Researcher: The target is a cystatin domain-containing protein from Nicotiana attenuata.

Target sequence: MRIARSGTSITGSGMRARLGFDISVHPGASFMASIAQLRSYLKNPKEKQIYTELCNLVIGIFNSQNPKEYEFVEIVKVNASFAAGTWFYFTFQARDTDDAVKIFQALVWDGINGTRKVEFCRLKKFIK

Starting minibinder: DIDFSGIDIEGMSVDQLKAILLAMLKQFQKKNGVTNKDLDVDVDDLEKVDLDKETLKTAINFMRYVLAAPASYKKSPTRKVSRLLHYLAD

The predicted pose of the binder on its target:
Amino acid sequence: MRIARSGTSITGSGMRARLGFDISVHPGASFMASIAQLRSYLKNPKEKQIYTELCNLVIGIFNSQNPKEYEFVEIVKVNASFAAGTWFYFTFQARDTDDAVKIFQALVWDGINGTRKVEFCRLKKFIK
Amino acid sequence: DIDFSGIDIEGMSVDQLKAILLAMLKQFQKKNGVTNKDLDVDVDDLEKVDLDKETLKTAINFMRYVLAAPASYKKSPTRKVSRLLHYLAD
């Protein structure tokens, strides 16, 4: 699979993708009304295992396209939007070969028809 | 079995939308042999949840896709319905 070049390849959905990961920043906005954090996923082992498997798939793809390798650590949060499937907005931790932990964001489609698509995976910038 | 695919929900009240969603969930359970235990939610508890129209319309549209899914799909939609229900109950 080929991820398009740079973050500029996030066509037409850049603002929604950004806000879908950080919905607390814009509470009450109508375009955010259908996106919510899934808070109980840790209480259901089957759901947690599925989300962990998806994040491992995502980081594996990311590693295949980058010189530095990362290993999944833990899910920070999951936001979701429901349509003919589910858009998952994963925020998760992964550790590089230097033992540094980084935050990743990934947008993943899980269709009711069984299709799955990784739209992107990116390192979250740490800007203070 | 009720055909929900053609129902116009745009002008419906919250009470009407909630009734449709509950009927869709009950039909899903009957058609697929899915219990409340399988969903890890009592479906009737949705009557107690305060939901706005946009959330109810989203849930109804999601359930339309679930009910329309052909038997040839290899993955059971039960976990996807359970996920929706936990989202609505949060």

Modeller: Every structure and binding outcome here comes from computation rather than measurement.

Researcher: The first trial changes binder phenylalanine 62 to aspartate. Does that favour binding or disfavour it?

Modeller: It is predicted to disfavour it strongly. Phe62, in the binder's third helix, rests against target Phe82, Gly85 and Ile112. With aspartate, no reliable bound arrangement emerges. A small, charged side chain probably suits this nonpolar patch poorly. The starting design remains the template, the best so far, on which each mutation is made.

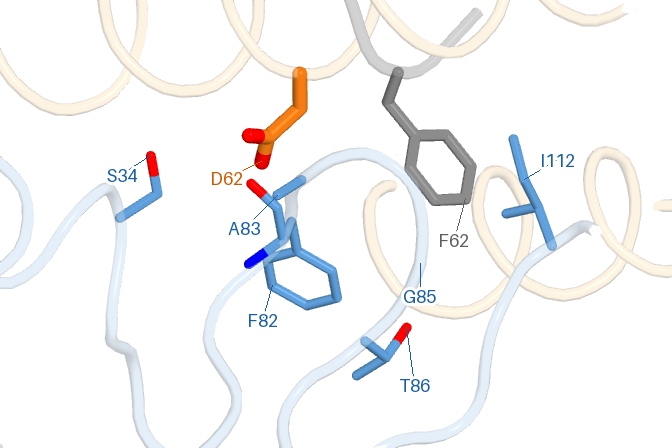
Phenylalanine 62 to aspartate near target Phe82, Gly85 and Ile112, with the old side chain gray, the new one orange and target residues blue. These views use one predicted model apiece and draw its polar contacts as dashes; a bond that most other predictions lack is treated as absent in the text.

Researcher: Briefly: phenylalanine 62 to tryptophan and binding?

Modeller: Predicted binding is greatly impaired, and the binder's placement is again uncertain. Tryptophan is aromatic too, but its larger ring system may not fit between target Phe82 and Ile112. The template keeps Phe62.

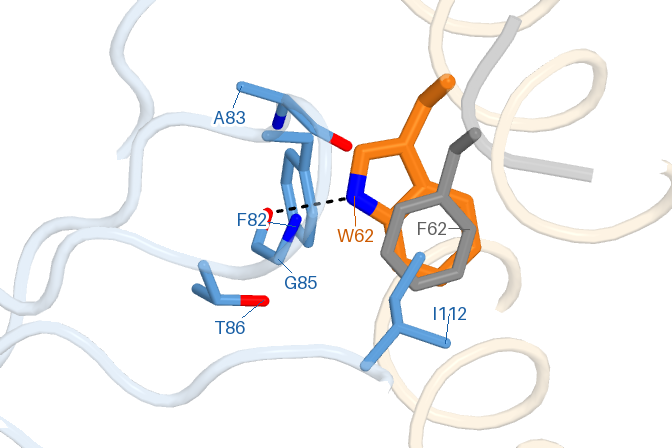
Phenylalanine 62 to tryptophan beside target Phe82, Gly85 and Ile112.

Researcher: How do arginine 79 to lysine, leucine 84 to isoleucine and aspartate 90 to glutamate together alter recognition of the target?

Modeller: Modelled recognition worsens sharply. In the template's fourth helix, Arg79 forms a salt bridge with target Glu47 and lies against Lys46 and Ile50, while Leu84 meets target Phe82. The binder's terminal Asp90 only grazes the target. The mutations look conservative, yet the complex can't be modelled reliably, and I can't single out a cause. None is kept.

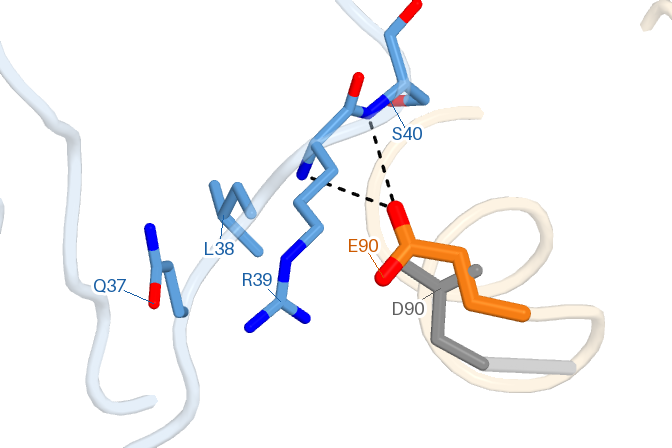
Aspartate 90 to glutamate near target Gln37, Arg39 and Ser40.

Researcher: Does leucine 84 to glutamine, alone, favour binding?

Modeller: It heavily disfavours it in the prediction, leaving no dependable docking position. A polar amide is probably a poor replacement for leucine against the ring of target Phe82. Leu84 stays.

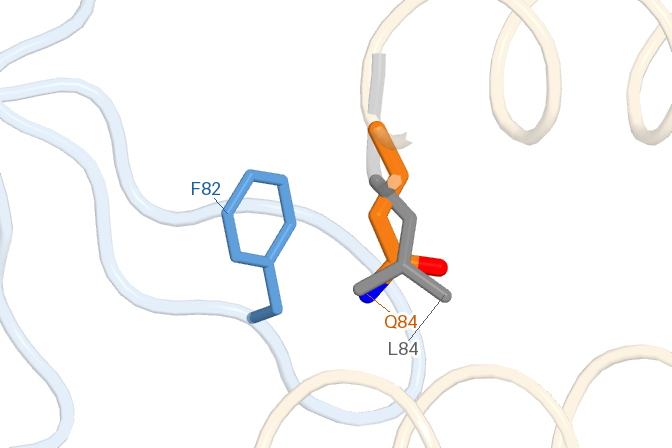
Leucine 84 to glutamine next to target Phe82.

Researcher: Briefly: phenylalanine 62 to tryptophan, tyrosine 73 to asparagine and arginine 79 to tryptophan?

Modeller: Expected binding is badly impaired, with no trustworthy complex. The template's Tyr73 reaches from a loop to target Ile112 and Asn113, and its Arg79 supplies a charge that tryptophan lacks. But Trp62 is already damaging alone, so this says little about the other two. All are dropped.

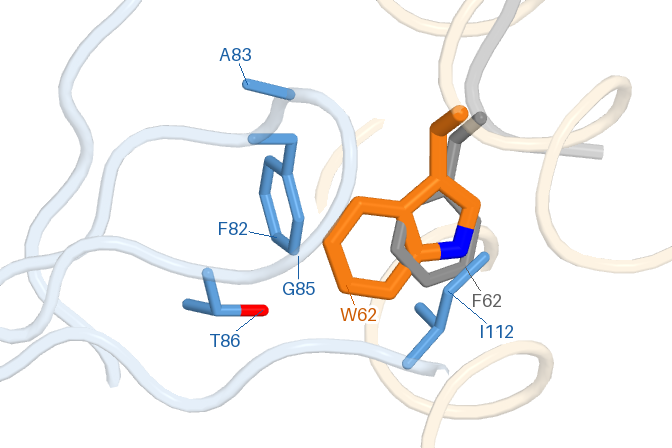
Phenylalanine 62 to tryptophan, shown with target Phe82, Ala83 and Ile112.

Researcher: How does phenylalanine 62 to isoleucine alter recognition?

Modeller: Predicted recognition worsens, though less than with aspartate or tryptophan. The bound position is still uncertain. I infer that being nonpolar isn't enough here, and that phenylalanine's size and flat ring suit target Phe82 and Ile112. The template is unchanged.

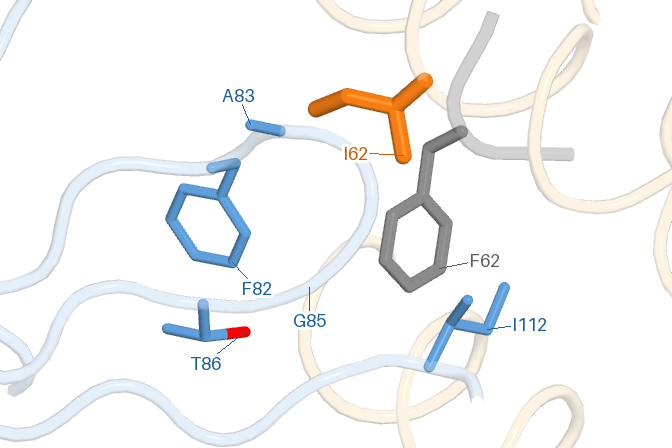
Phenylalanine 62 to isoleucine near target Phe82, Gly85 and Ile112.

Researcher: Do valine 66 to phenylalanine and aspartate 90 to methionine favour binding or disfavour it?

Modeller: Neither, the prediction suggests. Phe66, in the third helix, touches target Ile112 as valine does, and Met90 finds no lasting partner. Binder Lys75 gains a backbone hydrogen bond with target Ile112 and contacts with Asn113 and Gly114, but these bring no net benefit. Neither mutation is carried forward.

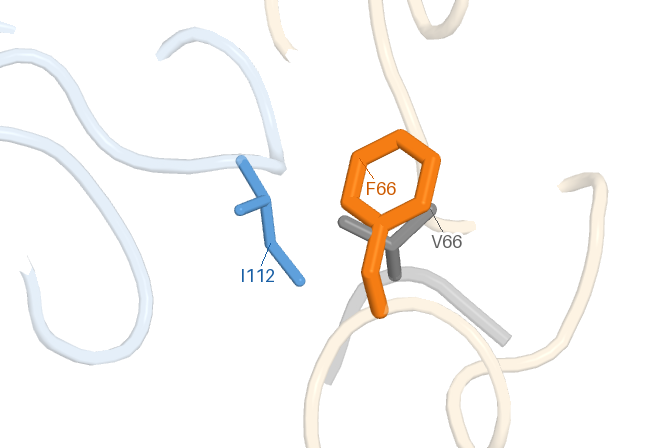
Valine 66 to phenylalanine beside target Ile112.

Researcher: Briefly: arginine 83 to alanine and binding?

Modeller: Computed binding is severely impaired. Arg83, in the fourth helix, forms salt bridges with target Glu47 and Asp110, hydrogen bonds to Tyr51, and lies against Tyr51, Phe82 and Phe88. Alanine offers neither charge nor reach, which probably explains why no convincing complex forms. The template keeps Arg83.

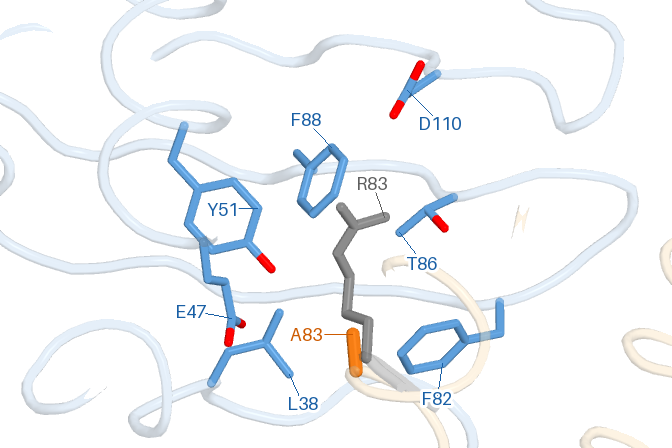
Arginine 83 to alanine among target Glu47, Tyr51, Phe82, Phe88 and Asp110.

Researcher: How do valine 66 to leucine, lysine 75 to glutamate and tyrosine 87 to glutamine alter recognition?

Modeller: Recognition is predicted to worsen. Glu75 would remove a like-charge pairing with target Arg116, but Gln87 gives up a ring that covers target Ala36, Leu38 and Phe82, and Leu66 changes the side chain facing target Ile112. With the docking unreliable, I can't separate their effects. The set is dropped.

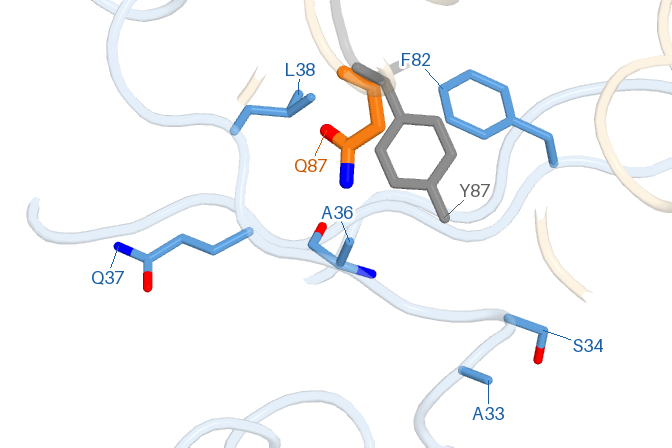
Tyrosine 87 to glutamine near target Ala36, Leu38 and Phe82.

Researcher: Does threonine 58 to valine favour binding or disfavour it?

Modeller: It favours it in the model. This third-helix position only brushes target Ser34 and Phe82, before and after, so the contacts don't explain the gain. Swapping a hydroxyl for a methyl may suit the nonpolar surroundings. Val58 joins the template.

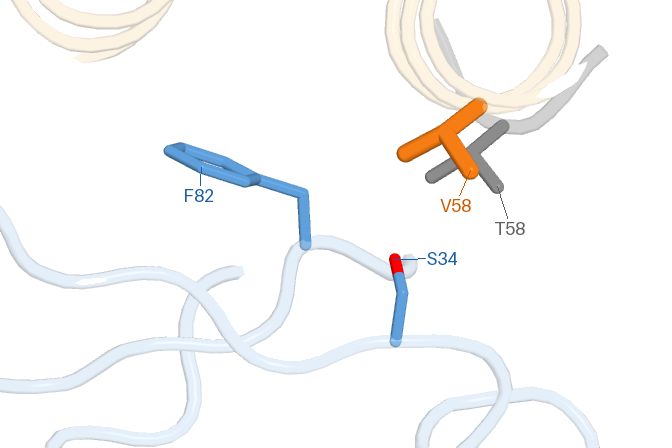
Threonine 58 to valine near target Ser34 and Phe82.

Researcher: Briefly: histidine 86 to asparagine with tyrosine 87 to histidine?

Modeller: Predicted binding improves. Both sit late in the fourth helix. Asn86 only skims target Ser40, which His86 lies against, and His87 keeps target Ala36 and Leu38 but loses Phe82. Lighter contact doesn't account for an improvement, and neither mutation can take the credit alone. Both enter the template.

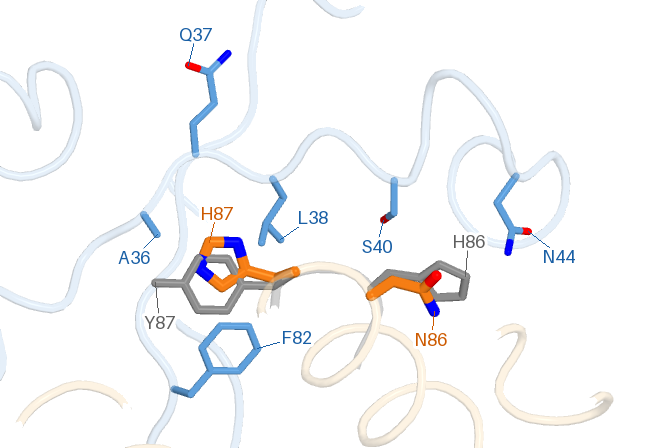
Tyrosine 87 to histidine and histidine 86 to asparagine near target Ala36, Leu38, Ser40 and Phe82.

Researcher: How do lysine 80 to glutamine and arginine 83 to methionine alter recognition?

Modeller: Modelled recognition improves. Position 80, in the fourth helix, trades a salt bridge with target Asp110 for hydrogen bonds to Thr86 and the backbone of Asp110 and Gly111. Glutamine's amide can both donate and accept such bonds. Met83 loses arginine's salt bridge with target Glu47 and hydrogen bond to Tyr51, but lies against Tyr51, Phe82, Thr86 and Phe88, filling space that alanine couldn't.

Elsewhere, binder Ser76 gains hydrogen bonds to the target backbone at Gly111, Ile112 and Gly114, while binder Arg79 loses its salt bridge. The two mutations share the result and both are kept.

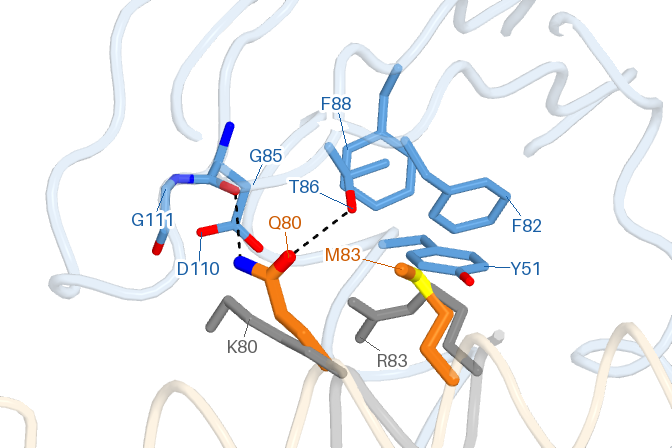
Arginine 83 to methionine and lysine 80 to glutamine with target Tyr51, Phe82, Thr86, Phe88 and Asp110.

Researcher: Do lysine 31 to arginine, aspartate 40 to glutamate and methionine 83 to arginine favour binding or disfavour it?

Modeller: They are expected to favour it. Glu40, in a binder loop, reaches further than aspartate, hydrogen bonding to target Asn44 and forming a salt bridge with Lys46. The restored Arg83 pairs with target Glu47 and Asp110 and hydrogen bonds to Thr86, while still meeting Phe82 and Phe88. Position 31, in the first helix, has no stable target contact either way.

The added charge pairs plausibly help, though no mutation is isolated. All three go into the template, alongside Gln80.

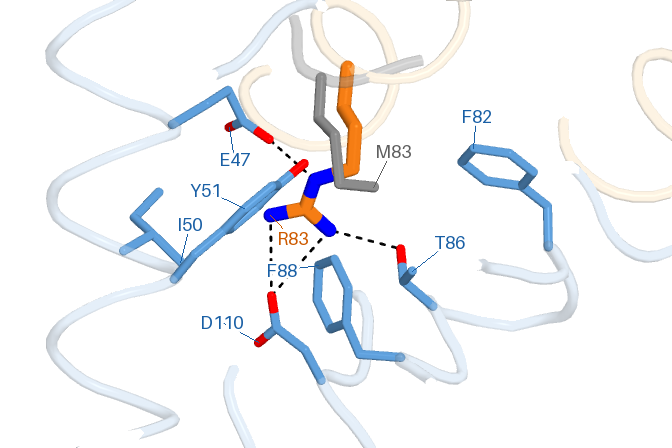
Methionine 83 to arginine among target Glu47, Phe82, Thr86, Phe88 and Asp110.

Researcher: Briefly: valine 66 to alanine with glutamine 80 to arginine?

Modeller: Predicted binding is impaired by a wide margin. Position 66 only grazes target Ile112 with either residue. Arg80 gains a salt bridge with target Asp110, but keeps only the Gly111 hydrogen bond from glutamine's network and comes close to the positive Arg116. Binder Tyr73 also loses contact with target Ile112. I suspect Arg80, though Ala66 could contribute. Neither is kept.

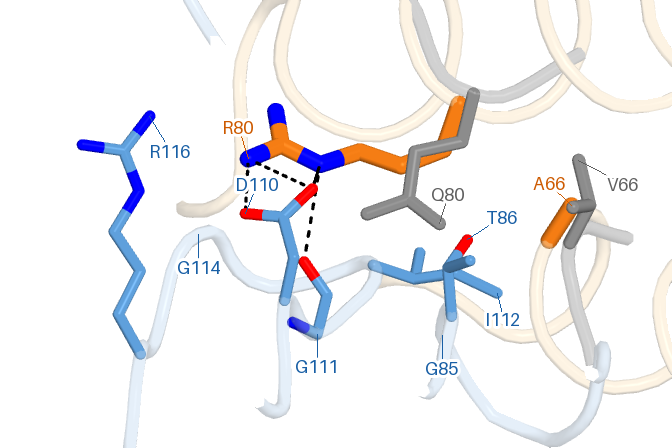
Glutamine 80 to arginine and valine 66 to alanine near target Thr86, Asp110, Ile112 and Arg116.

Researcher: How do lysine 48 to aspartate, tyrosine 65 to alanine and glutamine 80 to asparagine alter recognition?

Modeller: Computed recognition worsens greatly. The template's Tyr65, in the third helix, covers target Ala83 and Ala84, whereas alanine reaches only Ala84. Asn80 keeps a hydrogen bond to target Thr86 but loses those to the backbone, probably because it is one carbon shorter. Position 48 has no lasting contact with the target. The template stands.

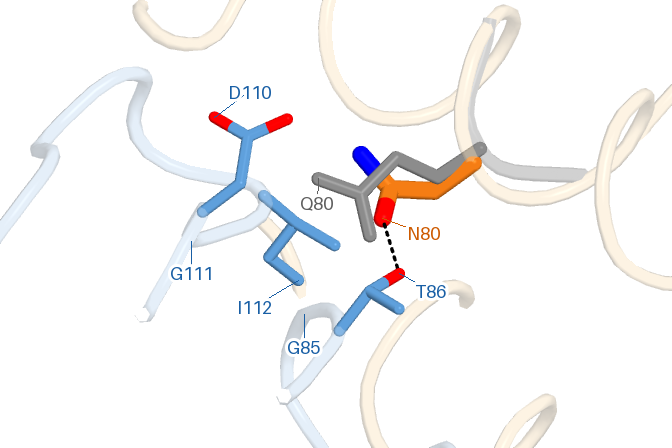
Glutamine 80 to asparagine near target Thr86, Asp110, Gly111 and Ile112.

Researcher: Does lysine 48 to aspartate by itself favour binding or disfavour it?

Modeller: Neither, it seems from the prediction. This second-helix position engages nothing on the target with either charge. That points to Ala65, Asn80 or both as the cause of the previous loss. Lys48 stays.

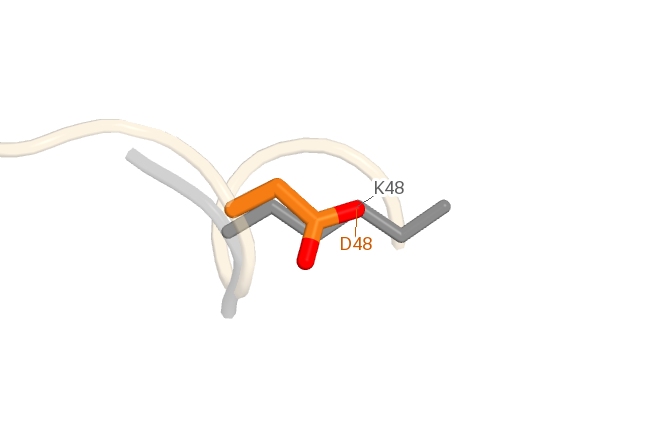
Lysine 48 to aspartate, with no target residue close enough to be drawn.

Researcher: Briefly: tyrosine 73 to histidine with serine 76 to isoleucine?

Modeller: Expected binding is strongly impaired. The smaller His73 only skims target Ile112 and Asn113, where tyrosine makes firm contact. Ile76 touches target Ile112 and Gly114, but has no hydroxyl to replace serine's hydrogen bonds to the Gly111 and Ile112 backbone. That exposed target loop probably needs a polar partner, though either mutation could be responsible. Both are dropped.

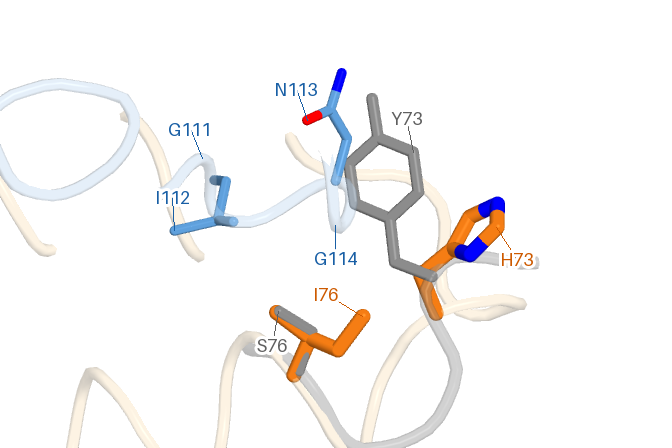
Serine 76 to isoleucine and tyrosine 73 to histidine along target Gly111, Ile112, Asn113 and Gly114.

Researcher: How do tyrosine 65 to methionine, histidine 87 to phenylalanine and aspartate 90 to alanine alter recognition?

Modeller: Recognition worsens in the model. Phe87 adds target Ala36 and Phe82 to histidine's contact with Leu38. However, Met65 loses target Ala83, as alanine does, and Ala90 loses a faint contact with target Arg39 and Ser40. Losing the Tyr65 ring is a plausible cause, but it isn't isolated. The template is unchanged.

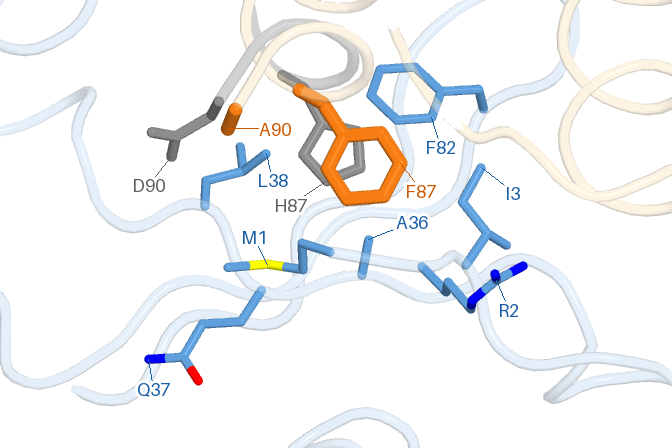
Histidine 87 to phenylalanine and aspartate 90 to alanine near target Ala36, Gln37, Leu38 and Phe82.

Researcher: Which design comes out best overall?

Modeller: The template carrying Arg31, Glu40, Val58, Gln80, Asn86 and His87, with Arg83 restored. Its predicted binding is far better than the starting design's, and its interface is modelled with confidence.

Final sequence: DIDFSGIDIEGMSVDQLKAILLAMLKQFQKRNGVTNKDLEVDVDDLEKVDLDKETLKVAINFMRYVLAAPASYKKSPTRQVSRLLNHLAD

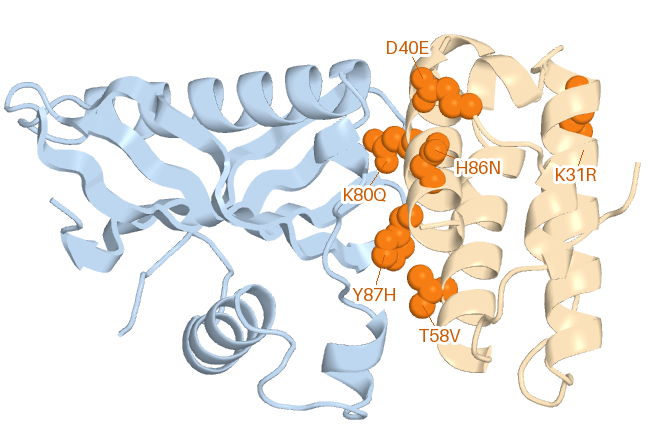
The whole final complex, with the target pale blue, the binder pale orange and side chains that differ from the start as orange spheres.

Researcher: So what does this target want from a binder?

Modeller: The predictions favour nonpolar cover for target Phe82 and Ile112. Binder Phe62 meets both and does better than aspartate, tryptophan or isoleucine. Leu84 does much better than glutamine, and Val58 beats threonine nearby. The rings of Tyr65 and Tyr73 look worth keeping, and histidine serves at 87, though that evidence comes from combined mutations.

Around that patch, they favour polar side chains of the right length: binder Ser76 and Gln80 for the backbone of target residues 110 to 112, Arg79 for target Glu47, and Glu40 for target Asn44 and Lys46. Binder position 83 appears to need a long side chain. Methionine is tolerated alongside Gln80, but the best design uses arginine to reach both target Glu47 and Asp110.

They argue against shrinking binder position 83 to alanine or putting polar groups at 62 or 84 and, less certainly, against arginine or asparagine at 80 and isoleucine at 76. Extra contacts alone don't ensure better predicted binding.